The target is the proteinase inhibitor I36 SMPI from Actinosynnema, possibly a single domain of the full protein.

Target sequence: MTTSKPIAALATALLALAAAPGAHAATAVADAPAQATCEFAGTLCLWDRTGFTGTRFTVSPFPPGTATCVDLVEHGWGERARSAVNTSTKTMALFLTDDCTGHPYPVDAGSSQSELNIAANSAWVQ

Starting antibody Fv: VH: QVQLVQSGAEVKKPGASVKVSCKASGFTFTDYDMHWVRQAPGQRLEWMGWIYPKKGDPIYDAKFQGRVTITRDTSASTAYMELSSLRSEDTAVYYCARLGTRRDPSDVWGQGTLVTVSS VL: DIVMTQSPDSLAVSLGERATINCKSSQSELLSLLLWLYLAWYQQKPGQPPKLLIYWASTRASGVPDRFSGSGSGTDFTLTISSLQAEDVAVYYCKQGLYPSTFGGGTKVEIK

Here is the predicted structure of the unmutated complex.
């Protein structure tokens, strides 16, 4: 797999495009220009502001189909996420604990939550 | 022995607030989410919210958002639930509970606190 | 919110006979292991807090007699009491533990 850049999908070329928070900016939409873009399949995208804006953090299971707990605190994302998109076909979950041992706050398969009501410290992705 | 012990019954008038305490013993209080659940006479159990005592941030059922405040004091191993703007429909037994998770499936329930709201 | 619908609302069963209680989740598809991992059954007697019987949809809690069993398929879950005893007279609730957590409406079990 080789040669092409793993993220060539870069969409980025895009430069960003879609990927950059708000950058695709065309931005536009319902007025929150946040084209809430979570351009990766099988991925939980988190933003530190509501409406899919601000800085983005993305998490995917690896290898695909493998359930994994991600310690958000360890990645500098403790209590930080304010909106989320789940592009996978499986429900993922956020937790107040940092090791997925608490009770789940679900982010349903294929769903977007423009405002999270949890100050999450870990995420279960699958 | 693992247990949760709640404060005693309360009688309140509409519009008042109530604060129920829940003291934990026999386990590490900061390791477990703590839940509040109520039950009106003859009705189903109704989940209200939970808190993770290590971090102190609660999460609430939308139905109670704006009226409920769940807090804790880690040095006293005690959780609290405060419900404001009480109405007669808030008459219920209020429970605190350490509900099971995928890593520790056991439950611990407090004995319940009857709150009666009447004019 | 996930609605948990229990049936029947009440059930009269002769001593020694089987009692079956159903609980259906409004979640239209089984999309994750999480629903099963946080599906529980409770027994509640008057004046007492709920007592956990079954967790993870089908595992008996410690000290619960083996006449209690839980099972499920998709979004449908069942509590079975294989041989009803006098001390089993109570109200039974299912609960899902995903935010926001919700309980079924309860099933009152009585001796016929």
């Amino acid at each position: 797999m080789t040669t092409s850049k793993p993220i060539a999908a870069l969409a980025t070329a895009l430069l960003a495009l879609a990927a950059a928070p708000g950058a695709h900016a065309a931005t536009a939409v319902a007025d929150a220009p946040a084209q809430a873009t979570c351009e990766f399949a099988g991925t939980l995208c988190l933003w530190d502001r509501t409406g899919f804006t601000g800085t983005r953090f993305t998490v995917s299971p690896f290898p695909p189909g493998t359930a994994t707990c991600v310690d958000l605190v360890e990645h500098g994302w403790g209590e930080r996420a304010r909106s989320a998109v789940n592009t996978s076909t499986k429900t993922m979950a956020l937790f107040l604990t940092d090791d997925c041992t608490g009770h789940p706050y679900p982010v349903d398969a294929g769903s977007s939550q423009s405002e999270l009501n949890i100050a999450a410290n870990s995420a279960w992705v699958q | 022995q693992v247990q949760l012990v709640q404060s005693g019954a309360e009688v309140k008038k509409p519009g008042a607030s109530v604060k129920v305490s829940c003291k934990a013993s026999g386990f590490t209080f900061t390791d477990y989410d703590m839940h509040w659940v109520r039950q009106a006479p003859g009705q189903r159990l109704e989940w209200m919210g939970w808190i993770y005592p290590k971090k102190g941030d609660p999460i609430y059922d939308a139905k109670f958002q704006g009226r409920v405040t769940i807090t804790r004091d880690t040095s006293a191993s005690t959780a609290y639930m405060e419900l404001s703007s009480l109405r007669s429909e808030d008459t219920a037994v209020y429970y605190c509970a350490r509900l099971g998770t995928r890593r520790d499936p056991s439950d611990v329930w407090g004995q319940g606190t009857l709150v009666t709201v009447s004019s | 919110d996930i609605v948990m619908t229990q049936s029947p609302d009440s059930l009269a069963v002769s001593l020694g006979e089987r009692a079956t209680i159903n609980c259906k989740s409004s979640q239209s598809e089984l999309l994750s292991l999480l629903l099963w991992l946080y599906l529980a059954w409770y027994q509640q007697k008057p004046g007492q807090p709920p007592k956990l019987l079954i967790y993870w949809a089908s595992t008996r809690a410690s000290g619960v007699p083996d006449r209690f069993s839980g099972s499920g398929s998709g979004t449908d879950f069942t509590l079975t009491i294989s041989s009803l005893q006098a001390e089993d007279v109570a109200v039974y609730y299912c609960k899902q533990g995903l935010y926001p957590s919700t309980f079924g409406g309860g099933t009152k079990v009585e001796i016929k």

The site lay mainly along the target's loops and strands from Thr91 to Asp108, with Glu79 and the stretch from Asn117 to Trp124 nearby. Numbering is sequential along each chain and follows no antibody scheme. Residues marked heavy-chain or light-chain belong to the binder, and all others to the target. All structures and binding effects here are model predictions and should not be taken for experimental findings. The starting design served as the first running best.

At first pass, heavy-chain Y52L + light-chain L34P looked far worse for predicted binding. Heavy-chain Tyr52, in CDR-H2, had rested against Leu96 and Thr97, while light-chain Leu34, in CDR-L1, had only grazed the target. Leucine offers less flat surface than an aromatic ring, and proline constrains a loop's backbone, so either could have been costly. The variant had no reliable pose to show which, and the starting design was kept.

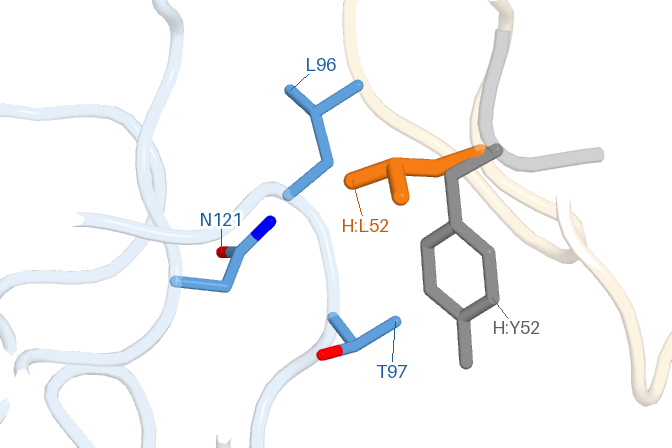
Heavy-chain Y52L is laid onto the earlier pose near Leu96, Thr97 and Asn121, with the old side chain gray, the new one orange and target residues blue. Throughout, dashed lines are the polar contacts of just the one model drawn; some don't hold up in repeat predictions, and the text doesn't count them.

There was reason to expect that heavy-chain K55R + D57N with light-chain L30S + T59N made binding stronger. In CDR-H2, heavy-chain Lys55 had hardly reached the target, whereas arginine formed a salt bridge with Glu79 and lay against Asn121. Heavy-chain Asp57 had held a negative charge close to Glu79; neutral asparagine hydrogen-bonded to it instead and stayed against Ala119. Light-chain Ser30 gained a backbone hydrogen bond to Thr91, while light-chain position 59 made no lasting contact with either side chain. Better charge matching around Glu79 is a plausible explanation, though no edit was tested alone here. This variant became the running best.

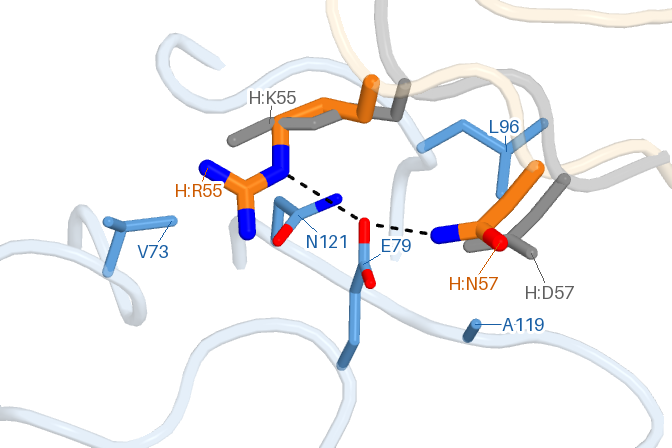
Heavy-chain K55R + D57N are shown with Val73, Glu79, Leu96, Ala119 and Asn121.

Applied to this binder, light-chain Y38F + Y99P was predicted to be very detrimental. Light-chain Tyr38, in CDR-L1, had packed against His103 and Pro104, and phenylalanine met Phe95 and Pro104 instead. Light-chain Tyr99, in CDR-L3, had touched Tyr105 and made a backbone-to-backbone hydrogen bond with Pro104. Proline has no amide hydrogen to donate, and the bond vanished. The pose shifted, and despite new contacts elsewhere, heavy-chain Asp33 and His35 lost hydrogen bonds to His103. Neither edit was kept.

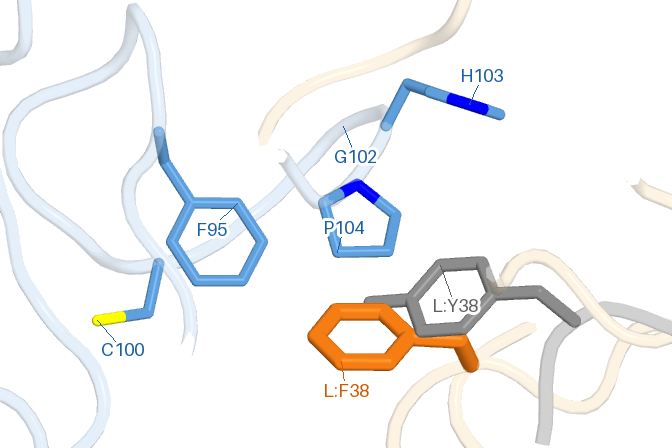
Light-chain Y38F is shown with Phe95, Cys100, Gly102, His103 and Pro104.

The computed effect of light-chain N59T on binding was about neutral. This CDR-L2 position had no steady contact before or after. Since the edit restored the starting residue, it suggested that the earlier gain had come from among the other edits in that group. The running best retained light-chain Asn59.

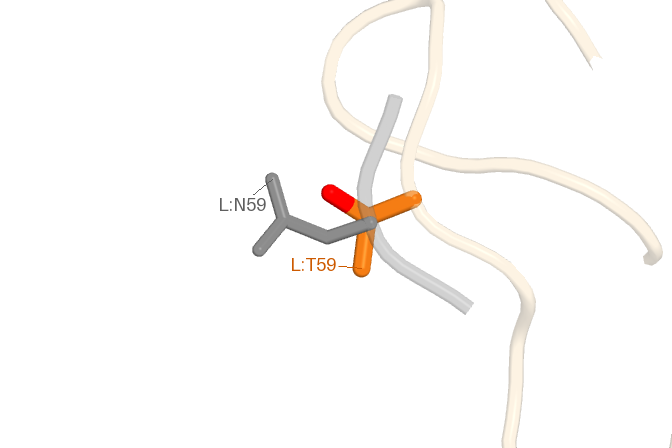
Light-chain N59T is shown with no target residue near enough to draw.

Heavy-chain D33T seemed, in the model, to hurt binding badly. Heavy-chain Asp33, in CDR-H1, had hydrogen-bonded to the backbone of His103, but threonine scarcely touched that residue. Its small, branched side chain probably could not stand in for the carboxylate. New contacts from heavy-chain Asn57 did not compensate, and the edit was dropped.

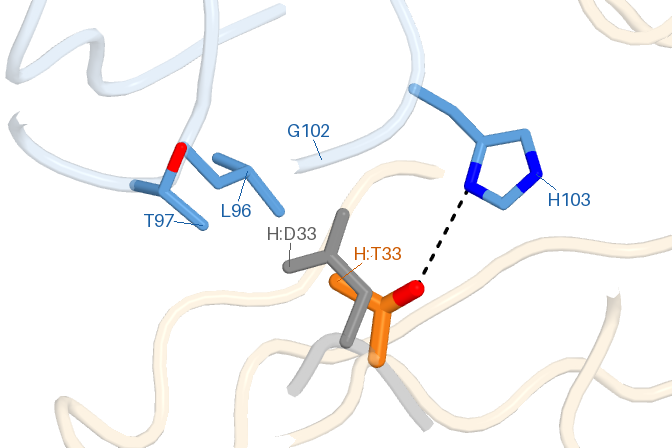
Heavy-chain D33T is shown with Leu96, Thr97, Gly102 and His103.

There was reason to expect that heavy-chain R55E made binding much weaker. The salt bridge with Glu79 gave way to a pair of neighboring negative charges, and the packing against Asn121 disappeared. Farther off, heavy-chain Gly100 lost its backbone hydrogen bond to His103. This lone edit supported the idea that charge matters beside Glu79, and arginine stayed.

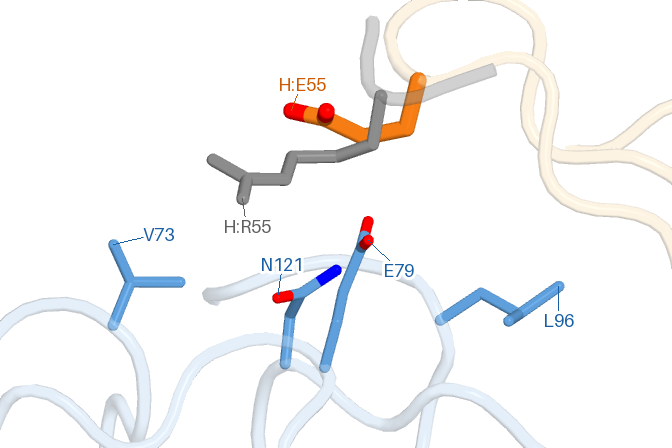
Heavy-chain R55E is shown with Val73, Glu79, Leu96 and Asn121.

In this binder, heavy-chain G100T + light-chain Y99Q was predicted to do considerable harm. Heavy-chain Gly100, in CDR-H3, and light-chain Tyr99 had made backbone hydrogen bonds to His103 and Pro104, respectively. Threonine may crowd a place suited to glycine, and glutamine gives up the ring that met Tyr105. With no dependable pose, these remained guesses, and both edits were discarded.

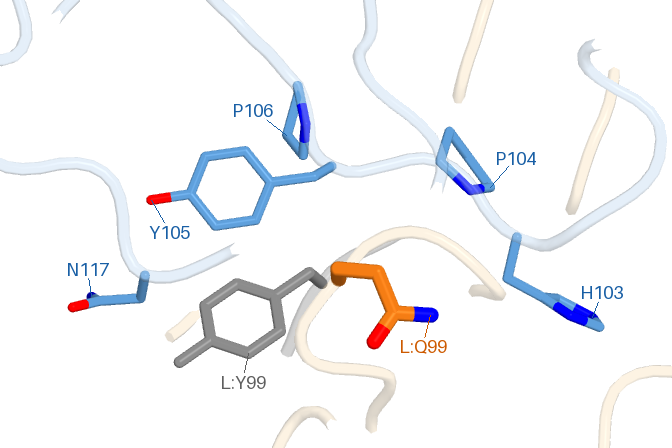
Light-chain Y99Q is laid onto the earlier pose near His103, Pro104, Tyr105, Pro106 and Asn117.

The modelled effect of heavy-chain D33E was favorable. Glutamate kept the hydrogen bond to the His103 backbone, added one to its side chain and packed against Gly102, although heavy-chain Thr101 lost its packing against the target's Thr101. Taken with the threonine result, this suggested that the position suits a carboxylate with enough reach. The variant became the running best.

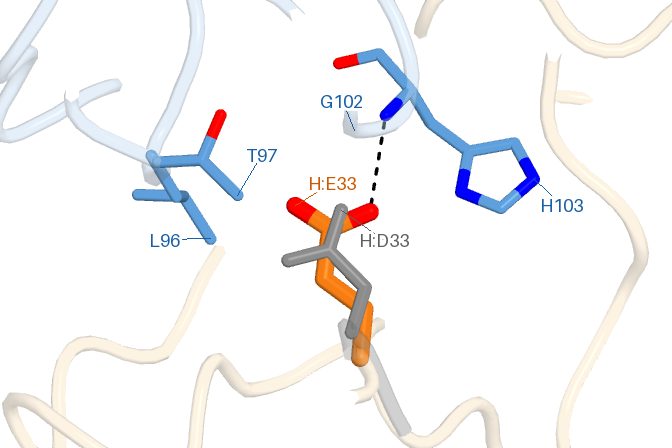
Heavy-chain D33E is shown with Leu96, Thr97, Gly102 and His103.

A first look at heavy-chain R103Y + P105G suggested a gain in predicted binding. In CDR-H3, tyrosine lay against Thr101 as arginine had, and neither proline nor glycine at heavy-chain position 105 had a steady contact. Elsewhere, heavy-chain Asn57 gained hydrogen bonds to the Leu96 and Ala119 backbones, while some packing was lost. The binder may have settled differently, but the edited residues' own contacts did not explain the gain. Both edits were carried forward into the new running best.

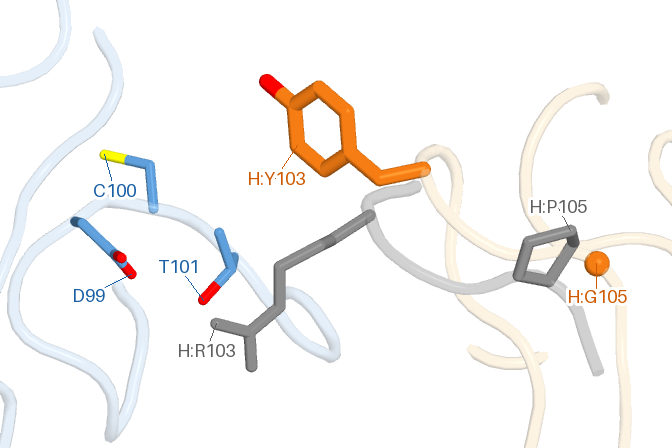
Heavy-chain R103Y + P105G are shown with Asp99, Cys100 and Thr101.

Heavy-chain H35L + light-chain Y38S could be expected to weaken binding. Heavy-chain His35, in CDR-H1, had packed against His103 and hydrogen-bonded to it, whereas leucine, with no polar side-chain atoms, only brushed it. Light-chain Tyr38 had covered His103 and Pro104 and, in this running best, hydrogen-bonded to the Gly102 backbone. The much shorter serine held no contact. Together the edits probably opened up the enclosure around His103, and they were set aside.

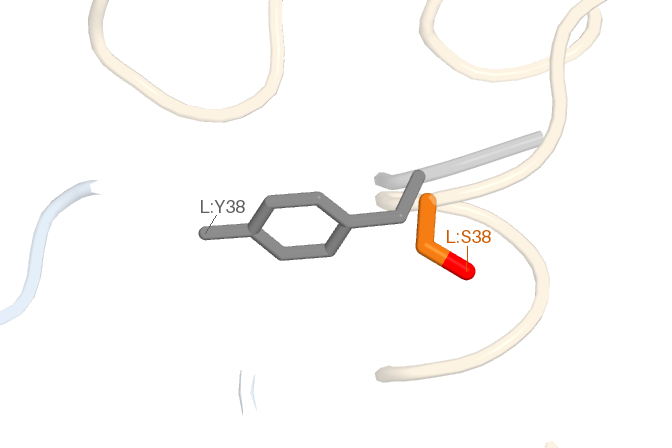
Light-chain Y38S is shown with the old binder laid onto the new pose and no target residue near enough to draw.

Applied to the running best, heavy-chain R55I + N57K with light-chain L34D + Y99M was predicted to be highly detrimental. The original residues had supplied, in that order, the Glu79 salt bridge, hydrogen bonds to the Leu96 and Ala119 backbones, packing against Pro104, and contacts with Pro104 and Tyr105. Isoleucine cannot form a salt bridge, and aspartate is a poor partner for a proline ring. No trustworthy pose emerged, so the loss could not be apportioned, and none of the edits was kept.

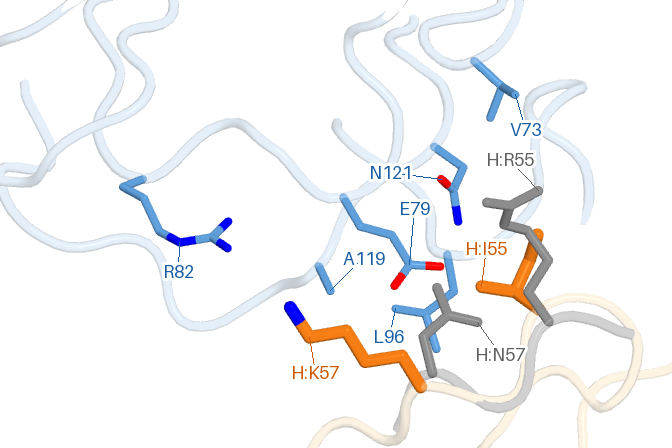
Heavy-chain R55I + N57K are laid onto the earlier pose near Val73, Glu79, Arg82, Leu96, Ala119 and Asn121.

The predicted effect of light-chain L98F was roughly neutral. In CDR-L3, leucine and phenylalanine both sat against Pro104 and Pro106, while small gains and losses occurred elsewhere. These prolines apparently accepted either hydrophobic partner without rewarding the larger one. Leucine remained.

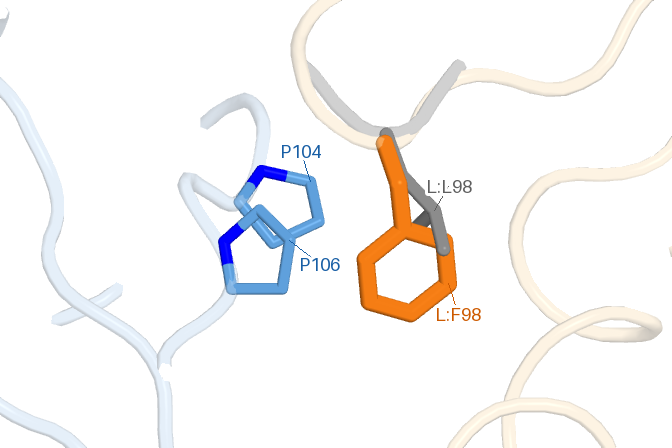
Light-chain L98F is shown with Pro104 and Pro106.

On inspection, heavy-chain P58L + G100L + T101R with light-chain L31F appeared far worse for modelled binding. Heavy-chain position 58 skimmed Leu96 either way, and light-chain Phe31 met Thr91, Pro106 and Asp108 just as leucine had. The clearer change was in CDR-H3, where the backbone hydrogen bond from heavy-chain Gly100 to His103 and the packing of heavy-chain Thr101 against Gly102 both disappeared. Bulkier side chains may have kept this loop from lying close, though they were not tested separately. The running best stood.

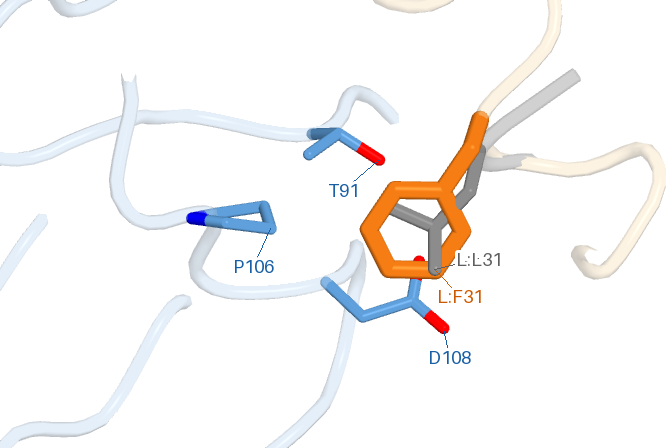
Light-chain L31F is shown with Thr91, Pro106 and Asp108.

There were grounds to expect that light-chain Y38M + L98D made binding far weaker. Methionine lacks the ring and hydroxyl with which light-chain Tyr38 had engaged Gly102 through Pro104. Aspartate put a charge where light-chain Leu98 had covered Pro104 and Pro106. Either could have spoiled the fit, but no reliable pose was available to check, and both were dropped.

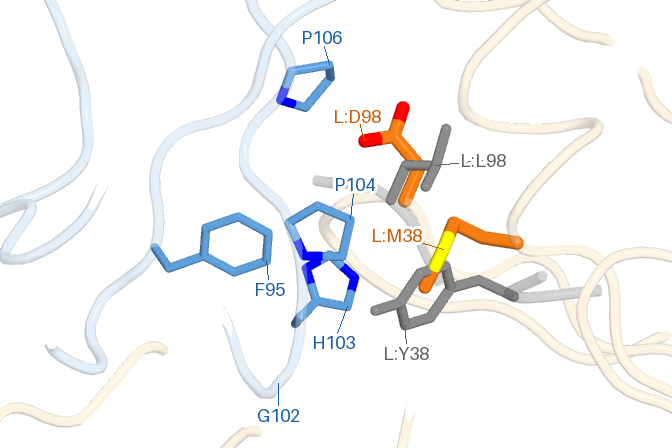
Light-chain Y38M + L98D are shown with Phe95, Gly102, His103, Pro104 and Pro106.

For this binder, heavy-chain L99H was predicted to carry a large penalty. The CDR-H3 leucine had only grazed His103, while histidine hydrogen-bonded to it and packed against both it and Gly102. However, heavy-chain Gly100 lost its backbone hydrogen bond, and heavy-chain Thr101 and Tyr103 lost their packing. The new ring probably made its contacts by displacing the rest of the loop, which shows why an edit's neighbors need checking too. It was not kept.

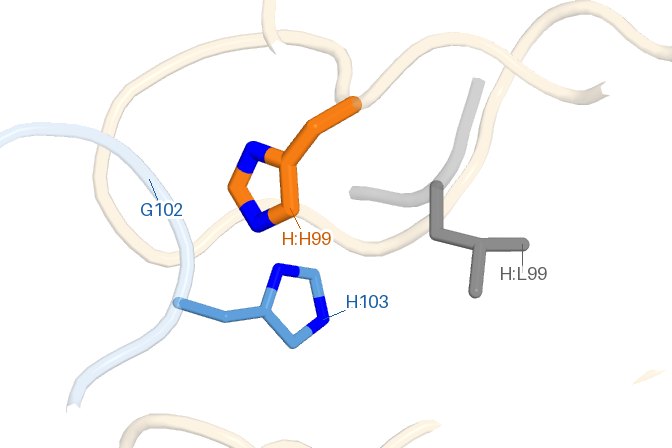
Heavy-chain L99H is shown with Gly102 and His103.

The computed effect of heavy-chain R55H + I59T + Y103L with light-chain S28N was detrimental. Heavy-chain His55 hydrogen-bonded to Asp98 and still touched Asn121, but the Glu79 salt bridge was gone. Heavy-chain Ile59 had spanned Tyr105, Asn117 and Ile118, of which threonine retained only Ile118. Heavy-chain Leu103 still met Thr101, while light-chain Asn28 lost the serine's hydrogen bond to Asp108. Several of these losses may have contributed, and the running best was unchanged.

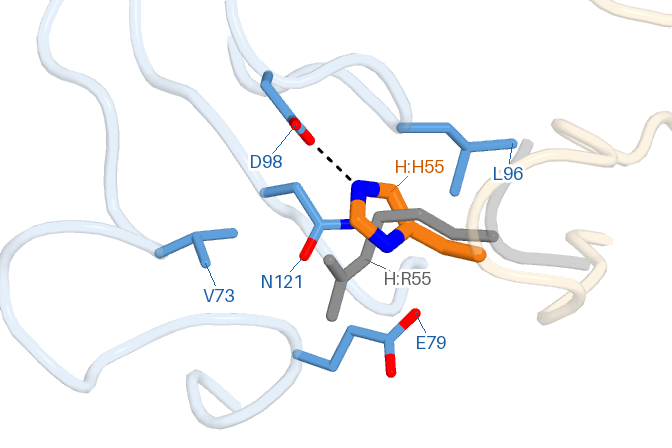
Heavy-chain R55H is shown with Val73, Glu79, Leu96, Asp98 and Asn121.

The overall best design carried heavy-chain D33E + K55R + D57N + R103Y + P105G and light-chain L30S + T59N. It was predicted to bind far better than the starting design, with a confidently modelled interface.

Final sequence: VH: QVQLVQSGAEVKKPGASVKVSCKASGFTFTDYEMHWVRQAPGQRLEWMGWIYPKRGNPIYDAKFQGRVTITRDTSASTAYMELSSLRSEDTAVYYCARLGTRYDGSDVWGQGTLVTVSS VL: DIVMTQSPDSLAVSLGERATINCKSSQSESLSLLLWLYLAWYQQKPGQPPKLLIYWASNRASGVPDRFSGSGSGTDFTLTISSLQAEDVAVYYCKQGLYPSTFGGGTKVEIK

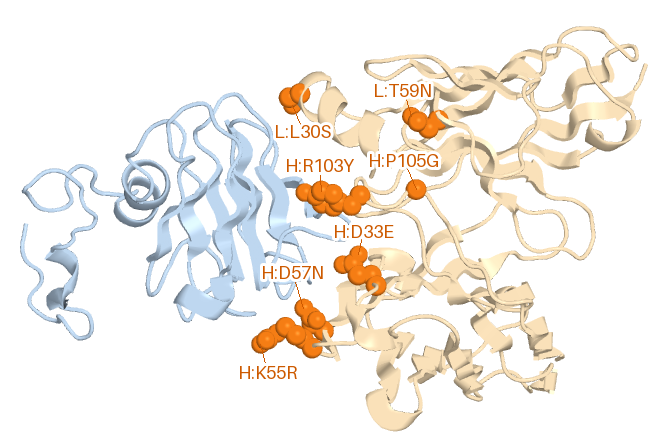
The whole final complex is shown with the target pale blue, the binder pale orange and side chains that differ from the start as orange spheres.

The predictions favor a binder that closely surrounds the target's Gly102 to Pro106 stretch, above all His103. They favor glutamate at heavy-chain position 33 for hydrogen bonding, with heavy-chain His35, Trp50 and the Gly100 backbone also engaging His103. Light-chain Tyr38 and Tyr99 and a hydrophobic residue at light-chain position 98 cover the adjoining surface. Beside Glu79, they favor arginine at heavy-chain position 55 and neutral, polar asparagine at 57. Heavy-chain Tyr52 and Ile59 supply further packing, and light-chain Ser28 and Ser30 hydrogen-bond to Asp108, although these were never tested singly.

The predictions argue against negative charge near Glu79, threonine at heavy-chain position 33 and histidine at heavy-chain position 99. More tentatively, because the edits came in groups, they discourage enlarging heavy-chain Gly100, replacing the contacting tyrosines or putting charge against the target's prolines. A new contact was a poor trade when it cost the existing hold on His103.